Substitutions in a minibinder against a putative pterin-4-alpha-carbinolamine dehydratase

The target was a putative pterin-4-alpha-carbinolamine dehydratase from Flavobacteriaceae.

Target sequence: MTLLTQDAIEKKLLRFPDWEYYENAIHVEFEFDNFKDCFSAMSRIAFECEAQNHHPNWTNVYNILTISLSTHSANGVTEKDFKLAEAIETIVEVQE

Starting binder sequence: MSSSESSERRRRRLEREVRRIENFLRRFMSLYKRRRASEDKSDEKREIIELLEISLPLAMAEYKRVAKELGVSEEEAERFLERLR

The two are predicted to dock like this:
Amino acid sequence: MTLLTQDAIEKKLLRFPDWEYYENAIHVEFEFDNFKDCFSAMSRIAFECEAQNHHPNWTNVYNILTISLSTHSANGVTEKDFKLAEAIETIVEVQE
Amino acid sequence: MSSSESSERRRRRLEREVRRIENFLRRFMSLYKRRRASEDKSDEKREIIELLEISLPLAMAEYKRVAKELGVSEEEAERFLERLR
């Protein structure tokens, strides 16, 4: 598992404009129309996390979902984080 | 969905889209400036610069189009684009 440089991360983030790199992780915040839509998205994301065996640090307050991704074993951001980020974006986009 | 809710949803989508384009443009220019300062002459660098040069005018045009729908004047949109340089 290869730790990505900041330059590599910023290049990959061109395809993820809502995500930001800081504090050794990539972060996003999603706002849904209501709690039910947010929870539904979280449930679908959870299934994907299990399929990839990669899990976020996340927080939900009503219709807001905040997600942080990093690879603890690599002490930083890796390709696994972006693979999960891509799946998350697909799940959220399809629900819209 | 009521027409009031539909208008608010459309406005939120446009605001999100503008923010996404602005973030893309900021990152693009930062990467472009760093790559332009580099003396790396690899084929990979040339391909990336060519892709970015094609993408930049398209992204700027889309930014202006979406910003106009939100009521941002052409002059205001041009000032944002100038600040990126």
């Amino acid at each position: 598992m290869t730790l990505l440089t900041q330059d590599a991360i910023e290049k990959k983030l061109l395809r993820f404009p809502d995500w930001e790199y800081y504090e050794n992780a990539i972060h996003v915040e999603f706002e849904f129309d209501n709690f039910k839509d947010c929870f539904s998205a979280m449930s679908r994301i959870a299934f994907e996390c299990e399929a990839q065996n990669h899990h976020p640090n996340w927080t939900n307050v009503y219709n807001i979902l905040t997600i942080s991704l990093s690879t603890h074993s690599a002490n930083g951001v890796t390709e696994k984080d972006f693979k999960l980020a891509e799946a998350i974006e697909t799940i959220v986009e399809v629900q819209e | 969905m009521s027409s009031s809710e539909s208008s608010e949803r459309r406005r939120r989508r446009l605001e999100r889209e503008v923010r996404r384009i602005e973030n893309f443009l900021r990152r693009f220019m930062s990467l472009y400036k760093r790559r332009r300062a580099s003396e790396d002459k690899s084929d990979e660098k040339r391909e990336i610069i060519e892709l970015l040069e094609i993408s930049l005018p398209l992204a700027m045009a889309e930014y202006k189009r979406v910003a106009k729908e939100l009521g941002v004047s052409e002059e205001e949109a041009e000032r944002f684009l100038e600040r990126l340089r």

All structures and binding effects here were computed rather than measured, and may be mistaken.

1. Arg9His/Ile48Gln changed two helices of the starting design, which was the first template. Arg9, on helix 1, had formed a salt bridge with target Asp33, while Ile48, on helix 2, had grazed target Lys11. The variant came out far behind in the prediction and was dropped. It could not be placed reliably on the target, and the effects of the two substitutions could not be separated.

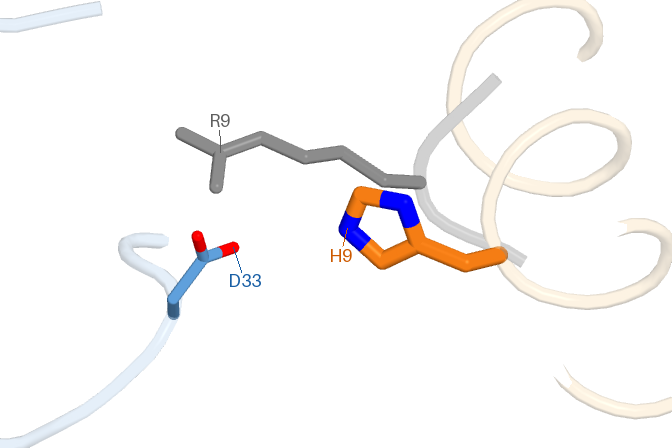
Arg9His near target Asp33, with the variant laid onto the earlier pose, the old side chain gray, the new one orange and the target blue. Throughout, dashed lines are the polar contacts of just the one model drawn; the text follows the consensus of the predictions, so the two can differ.

2. Arg35Asn replaced a helix 1 residue that had paired with target Asp7. The modelled interaction got stronger, and this variant became the template. Asn35 made no lasting contact, but the binder shifted: Phe24 met target Pro17, and Arg27 formed a salt bridge with target Glu20. Binder Arg12 and Arg16 lost their salt bridges, and Arg20 left target Pro17. Releasing the Asp7 pairing may have allowed a better overall fit.

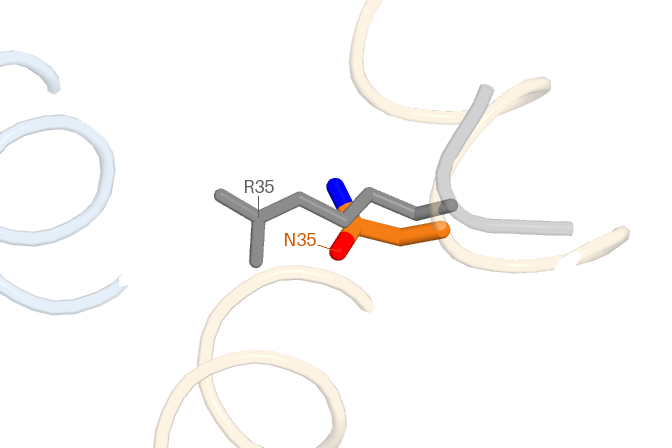
Arg35Asn, with the old binder laid onto the new pose and no target residue close enough to draw.

3. Ile48Thr put a small polar side chain where isoleucine now rested against target Glu10 and Lys11. The variant was predicted to bind more weakly and was set aside. Thr48 hydrogen-bonded to Lys11, but the pose moved, restoring some starting contacts while undoing those of Phe24 with target Pro17 and Arg27 with target Glu20. Nonpolar contact with the carbon portions of the target's charged side chains was probably worth more than the hydrogen bond.

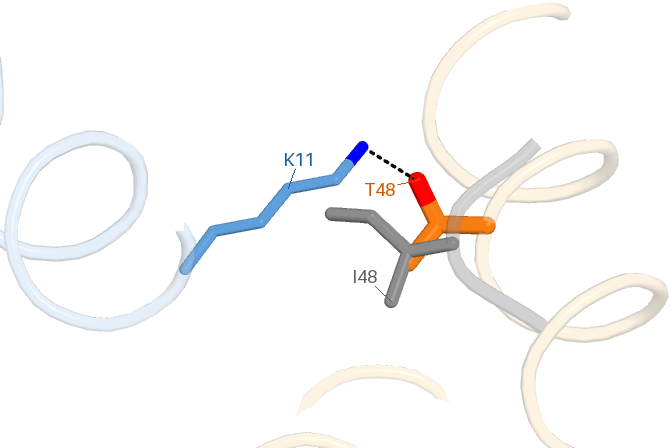
Ile48Thr beside target Lys11, with the old binder laid onto the new pose.

4. Phe24Tyr added a hydroxyl to the helix 1 ring that lay against target Pro17. This substitution was computed to be favorable and was carried forward. Tyr24 kept the same proline contact, a common arrangement for aromatic rings. No new hydrogen bond to the target appeared, so the contacts left the gain unexplained.

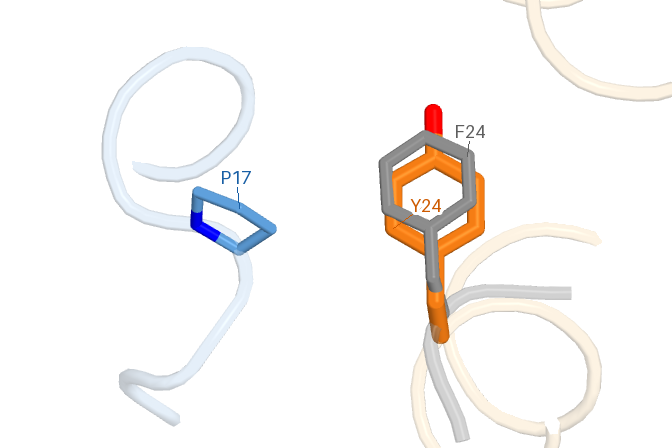
Phe24Tyr beside target Pro17.

5. Arg20Met exchanged a charged helix 1 side chain, salt-bridged to Asp18 in a target loop, for a long neutral one. The modelled interaction got weaker, so Arg20 stayed. Met20 only brushed Asp18. Methionine has much of arginine's reach but offers a carboxylate no charge partner, which likely accounted for the loss.

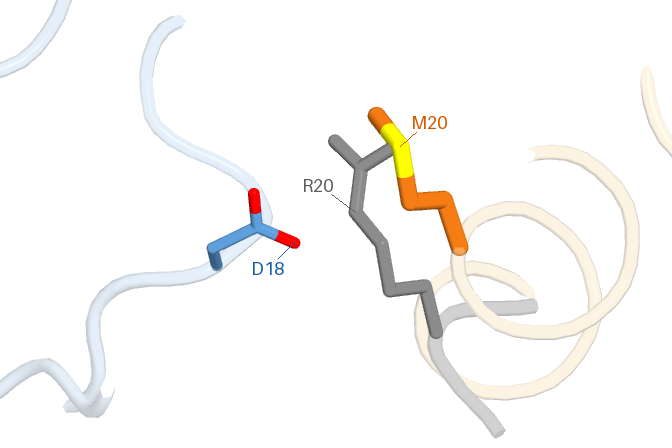
Arg20Met beside target Asp18.

6. Arg12Ile altered a helix 1 position that had no persistent target contact in the template. The prediction was essentially unchanged, and the template was retained. Ile12 also stayed clear of the target, consistent with a position outside the working interface. Binder Arg16 picked up a salt bridge with target Glu31, to no evident benefit.

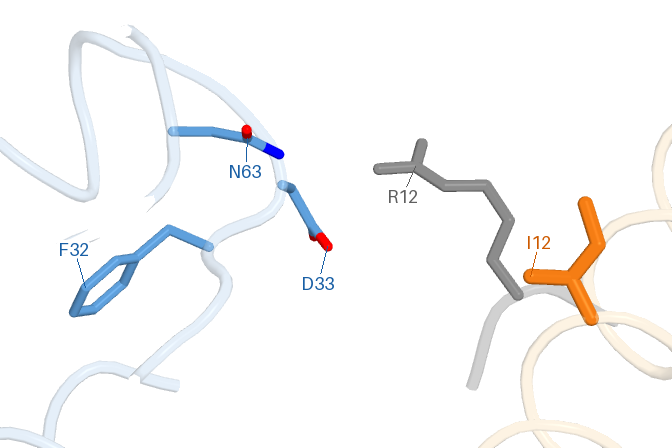
Arg12Ile with target Phe32, Asp33 and Asn63.

7. Glu44Gln/Lys45His changed neighboring helix 2 residues, both of which had leaned on target Asp7. The pair was computed to be strongly unfavorable and was discarded. No dependable binding arrangement emerged. Losing lysine's positive charge near the aspartate was a plausible cause, although neither substitution was tested alone.

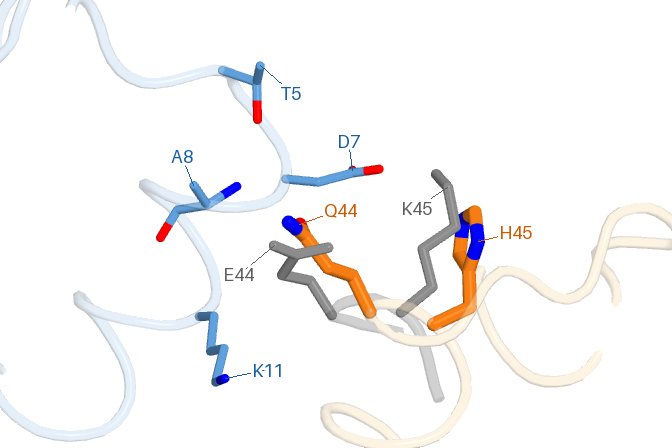
Glu44Gln/Lys45His with target Thr5, Asp7, Ala8 and Lys11.

8. Phe28Ala cut away a helix 1 ring that had sat against target Leu14 and Pro17. The variant came out ahead in the prediction and took over as the template. Ala28 only skimmed Leu14, and the binder settled differently. Arg20 and Asn23 now lay against target Pro17, with Asn23 hydrogen-bonding to its backbone, while Tyr24 and Arg27 gave up contacts with that proline and Arg27 no longer rested on target Glu20. The bulky ring may have kept the helix from seating well against this loop.

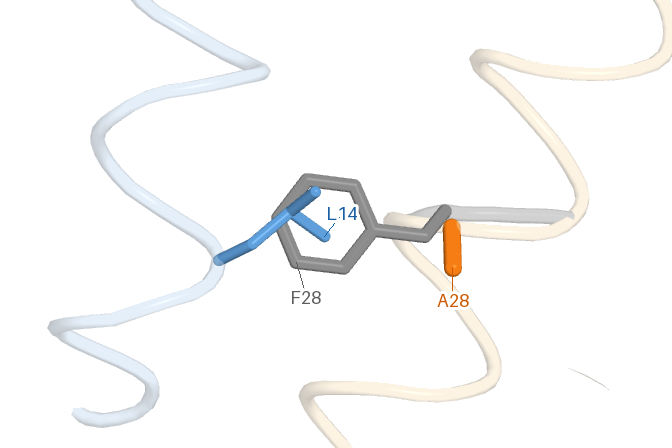
Phe28Ala near target Leu14, with the old binder laid onto the new pose.

9. Arg34Leu/Glu44Tyr removed a charge from each of the first two helices. Arg34 had formed salt bridges with target Asp7 and Glu10, while Glu44 had hydrogen-bonded to target Thr5 and sat near the like charge of Asp7. Predicted binding weakened, and neither substitution was kept. Tyr44 contacted target Asp7 and Lys11 and hydrogen-bonded to the Asp7 backbone, but Leu34 made no stable contact, and binder Lys45 and Ile48 both lost Asp7. The missing salt bridges may have outweighed what the tyrosine added, though either substitution could have been responsible.

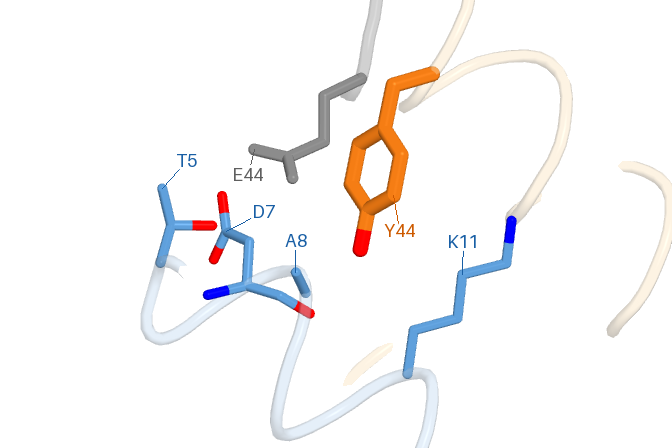
Glu44Tyr with target Thr5, Asp7, Ala8 and Lys11.

10. Arg12Ile was tried again on the template containing Ala28, where Arg12 still had no regular partner on the target. The variant came out level in the prediction and was not adopted. Ile12 made no lasting contact either, suggesting that the new pose had left this position unimportant.

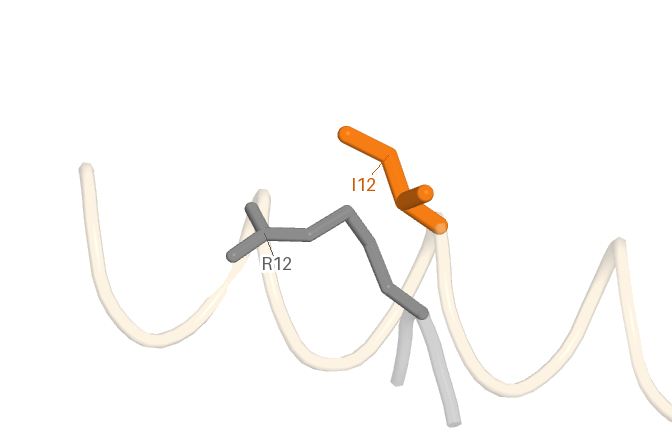
Arg12Ile, with no target residue near enough to show.

11. Arg20Met/Leu31Val altered two well-separated points on helix 1. Arg20 had lain against target Pro17 and Asp18, forming a salt bridge with the latter, and Leu31 had nestled among target Asp7, Glu10 and Lys11. The modelled interaction got much weaker, and the template stood. The binder's placement became uncertain. Arg20Met alone had been less damaging on an earlier template, which hinted that shortening Leu31 added to the cost.

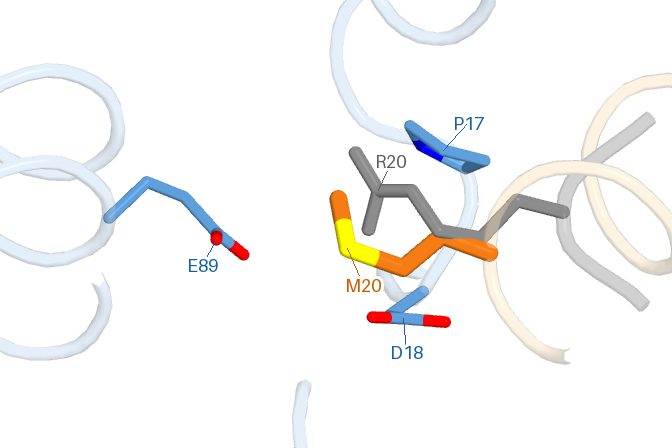
Arg20Met with target Pro17, Asp18 and Glu89.

12. Arg27Lys/Leu51Met made two conservative exchanges. Arg27, on helix 1, had contacted target Leu13 and Leu14 and hydrogen-bonded to the backbone of target Leu13 and Trp19. Leu51, on helix 2, had rested against target Lys11. This variant was predicted to bind more tightly and became the template. Lys27 kept the Leu13 contact, hydrogen-bonded to the backbone of target Pro17 and Trp19, and formed a salt bridge with target Glu20. Met51 stayed on Lys11, and binder Arg34 gained contact with target Gln6. Lysine's compact ammonium group may have suited the backbone carbonyls here, but a contribution from methionine could not be excluded.

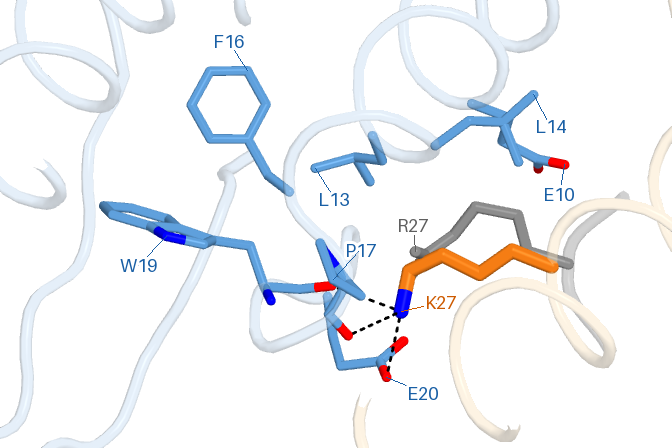
Arg27Lys with target Glu10, Leu13, Leu14, Phe16, Pro17, Trp19 and Glu20.

13. Arg12Ile/Ile48Glu replaced an arginine that now just reached target Asp33 and an isoleucine that lay against target Asp7. The combination was computed to be unfavorable and was left behind. Ile12 had no stable contact, whereas Glu48 lay along target Lys11 and formed a salt bridge with it. Binder Leu31 lost target Asp7 and Glu10, and Asn23 traded its hydrogen bond to the target Pro17 backbone for one to Asp18. Since Arg12Ile had been neutral before, Glu48 was the likelier cause, again suggesting a preference for a nonpolar side chain there.

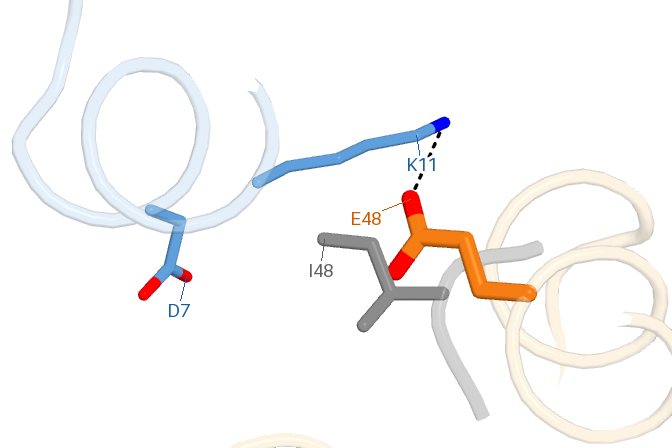
Ile48Glu with target Asp7 and Lys11.

14. Lys27Asn shortened and neutralized the side chain that had touched target Leu13, hydrogen-bonded to the Pro17 and Trp19 backbone and paired with target Glu20. The variant fell far behind in the prediction, so lysine was retained. Asn27 made only glancing contact with target Leu14 and Pro17. Although asparagine can donate hydrogen bonds, it apparently lacked the reach and charge this site called for.

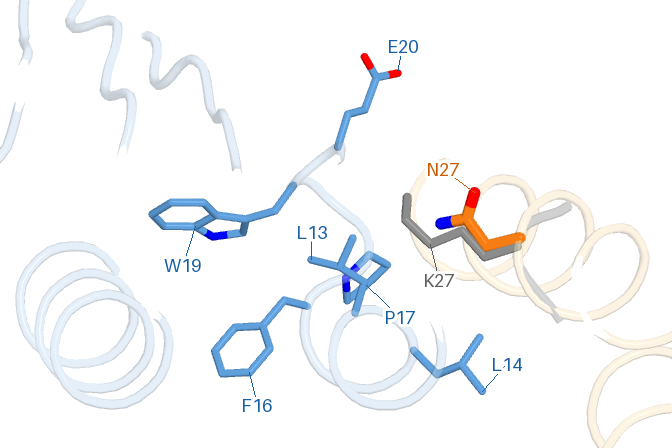
Lys27Asn with target Leu13, Leu14, Phe16, Pro17, Trp19 and Glu20.

15. Leu31Val, now on its own, trimmed the residue seated against Asp7, Glu10 and Lys11 on the target helix. It was predicted to bind much more weakly and was not kept. Val31 scarcely reached target Glu10 and Leu14. Despite some new contacts elsewhere, the salt bridges from binder Arg19 to target Asp18 and binder Lys45 to target Asp7 disappeared. Valine is shorter than leucine and less suited to helices, and it probably could not fill the space between the two proteins.

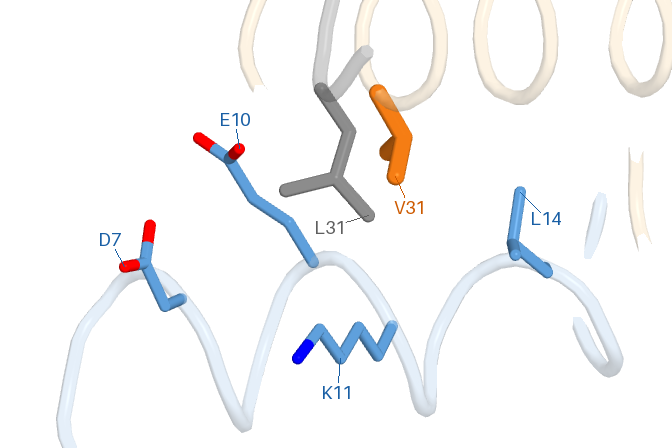
Leu31Val with target Asp7, Glu10, Lys11 and Leu14.

16. Arg12Ile/Leu81Ile combined a substitution at the arginine that grazed target Asp33 with one on helix 3, where Leu81 had no consistent target contact. Predicted binding stayed about the same, as did the template. Neither isoleucine engaged the target, so both positions seemed peripheral to binding.

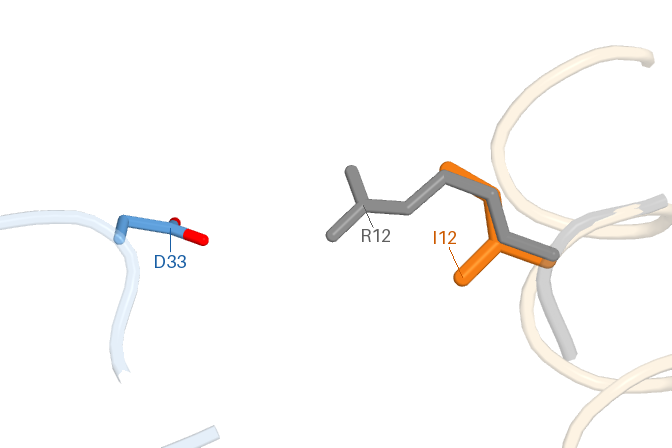
Arg12Ile near target Asp33.

17. Arg9Gln removed the charge from a residue that had paired with target Asp33 in the starting design but no longer held any contact. The substitution was computed to be neutral and was not taken up. Gln9 likewise found no partner, suggesting that this pose did not depend on the original salt bridge.

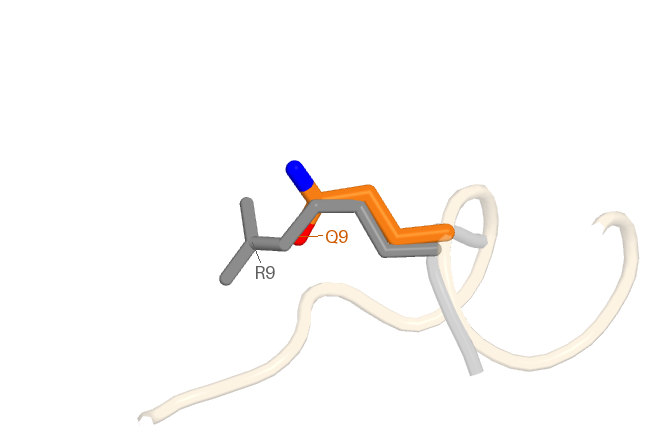
Arg9Gln, with no target residue close enough to draw.

18. Arg12Gln placed a neutral polar side chain where arginine had lightly touched target Asp33. The modelled interaction hardly changed, and Arg12 remained. Gln12 formed no persistent contact. With arginine, isoleucine and glutamine all faring alike, the chemistry at this position appeared to matter little.

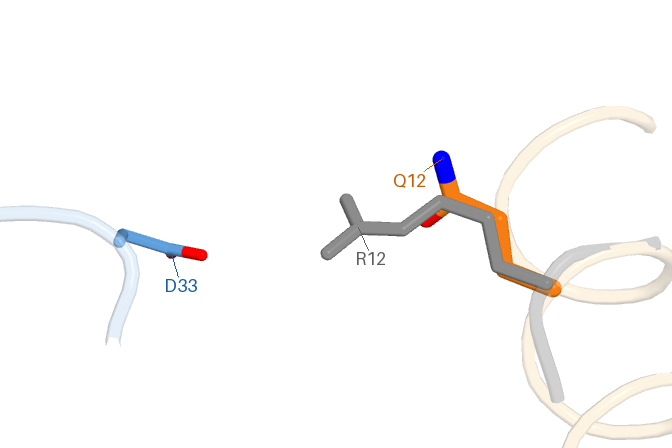
Arg12Gln near target Asp33.

19. Lys27Glu reversed the charge of the residue that lay against target Leu13 and bonded to the target's Pro17 and Trp19 backbone and Glu20 side chain. The prediction put this variant far behind, and it was dropped. Glu27 merely brushed target Leu14. Binder Ala28 and Glu44 gained contacts, but Arg16 and Arg19 lost their salt bridges and Arg20 left target Pro17. A carboxylate cannot donate hydrogen bonds to carbonyls and would repel Glu20, so this result, like that with asparagine, pointed to a need for a long, positive side chain.

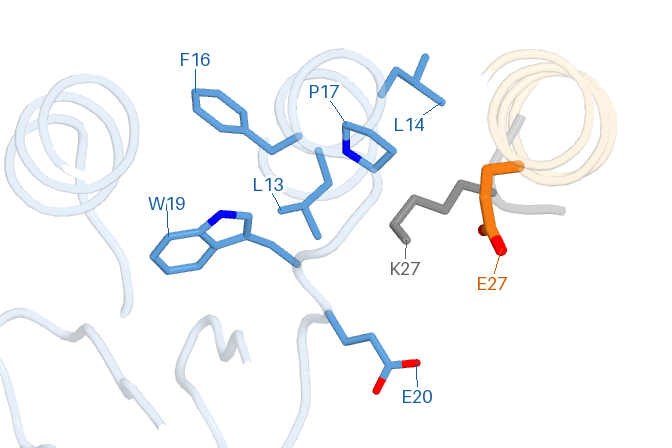
Lys27Glu with target Leu13, Leu14, Phe16, Pro17, Trp19 and Glu20.

The best design overall was variant 12, which carried Phe24Tyr/Arg27Lys/Phe28Ala/Arg35Asn/Leu51Met. It came out far ahead of the starting design in the prediction, and its interface was modelled with confidence.

Final binder sequence: MSSSESSERRRRRLEREVRRIENYLRKAMSLYKRNRASEDKSDEKREIIEMLEISLPLAMAEYKRVAKELGVSEEEAERFLERLR

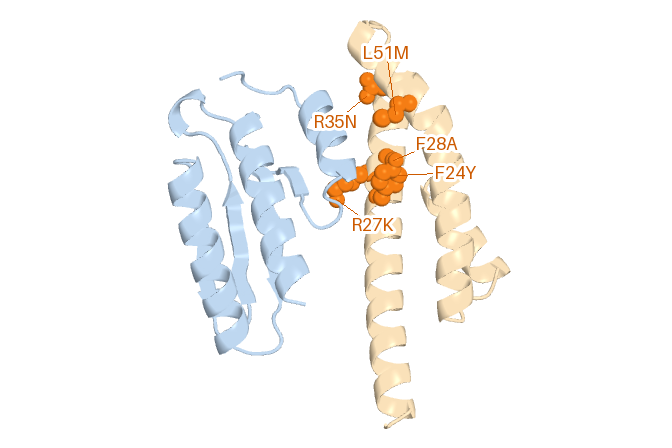
The whole final complex, with the target pale blue, the binder pale orange and the side chains that differ from the start as orange spheres.

The predictions favored a binder that laid helix 1 across the target's helix around Asp7 to Leu14 and the loop that follows. Binder positions 27 and 31 were the most sensitive to single substitutions. Position 27 needed a long, positive side chain, with lysine reaching the target's Pro17 and Trp19 backbone and Glu20. Position 31 needed leucine's nonpolar reach to target Asp7, Glu10 and Lys11. Arginine was preferred at position 20, opposite target Asp18, and a nonpolar residue at position 48 on helix 2.

Around these, the favored design set positive side chains against the target's acids: Arg16 with Glu96, Arg19 with Asp18, Arg34 with Asp7 and Glu10, and Lys45 with Asp7, although none of these was tested alone. Binder Asn23 held target Pro17, Tyr24 ended up against target Leu14, and Met51 rested on target Lys11. Alanine did better than phenylalanine at position 28, and asparagine better than arginine at 35, so more direct contact was not always an advantage. Positions 9, 12 and 81 tolerated the substitutions tried on the later templates.

The predictions argued against a short or acidic residue at 27, a shorter one at 31, loss of the charge at 20, and trading nonpolar contact at 48 for a hydrogen bond or salt bridge to target Lys11.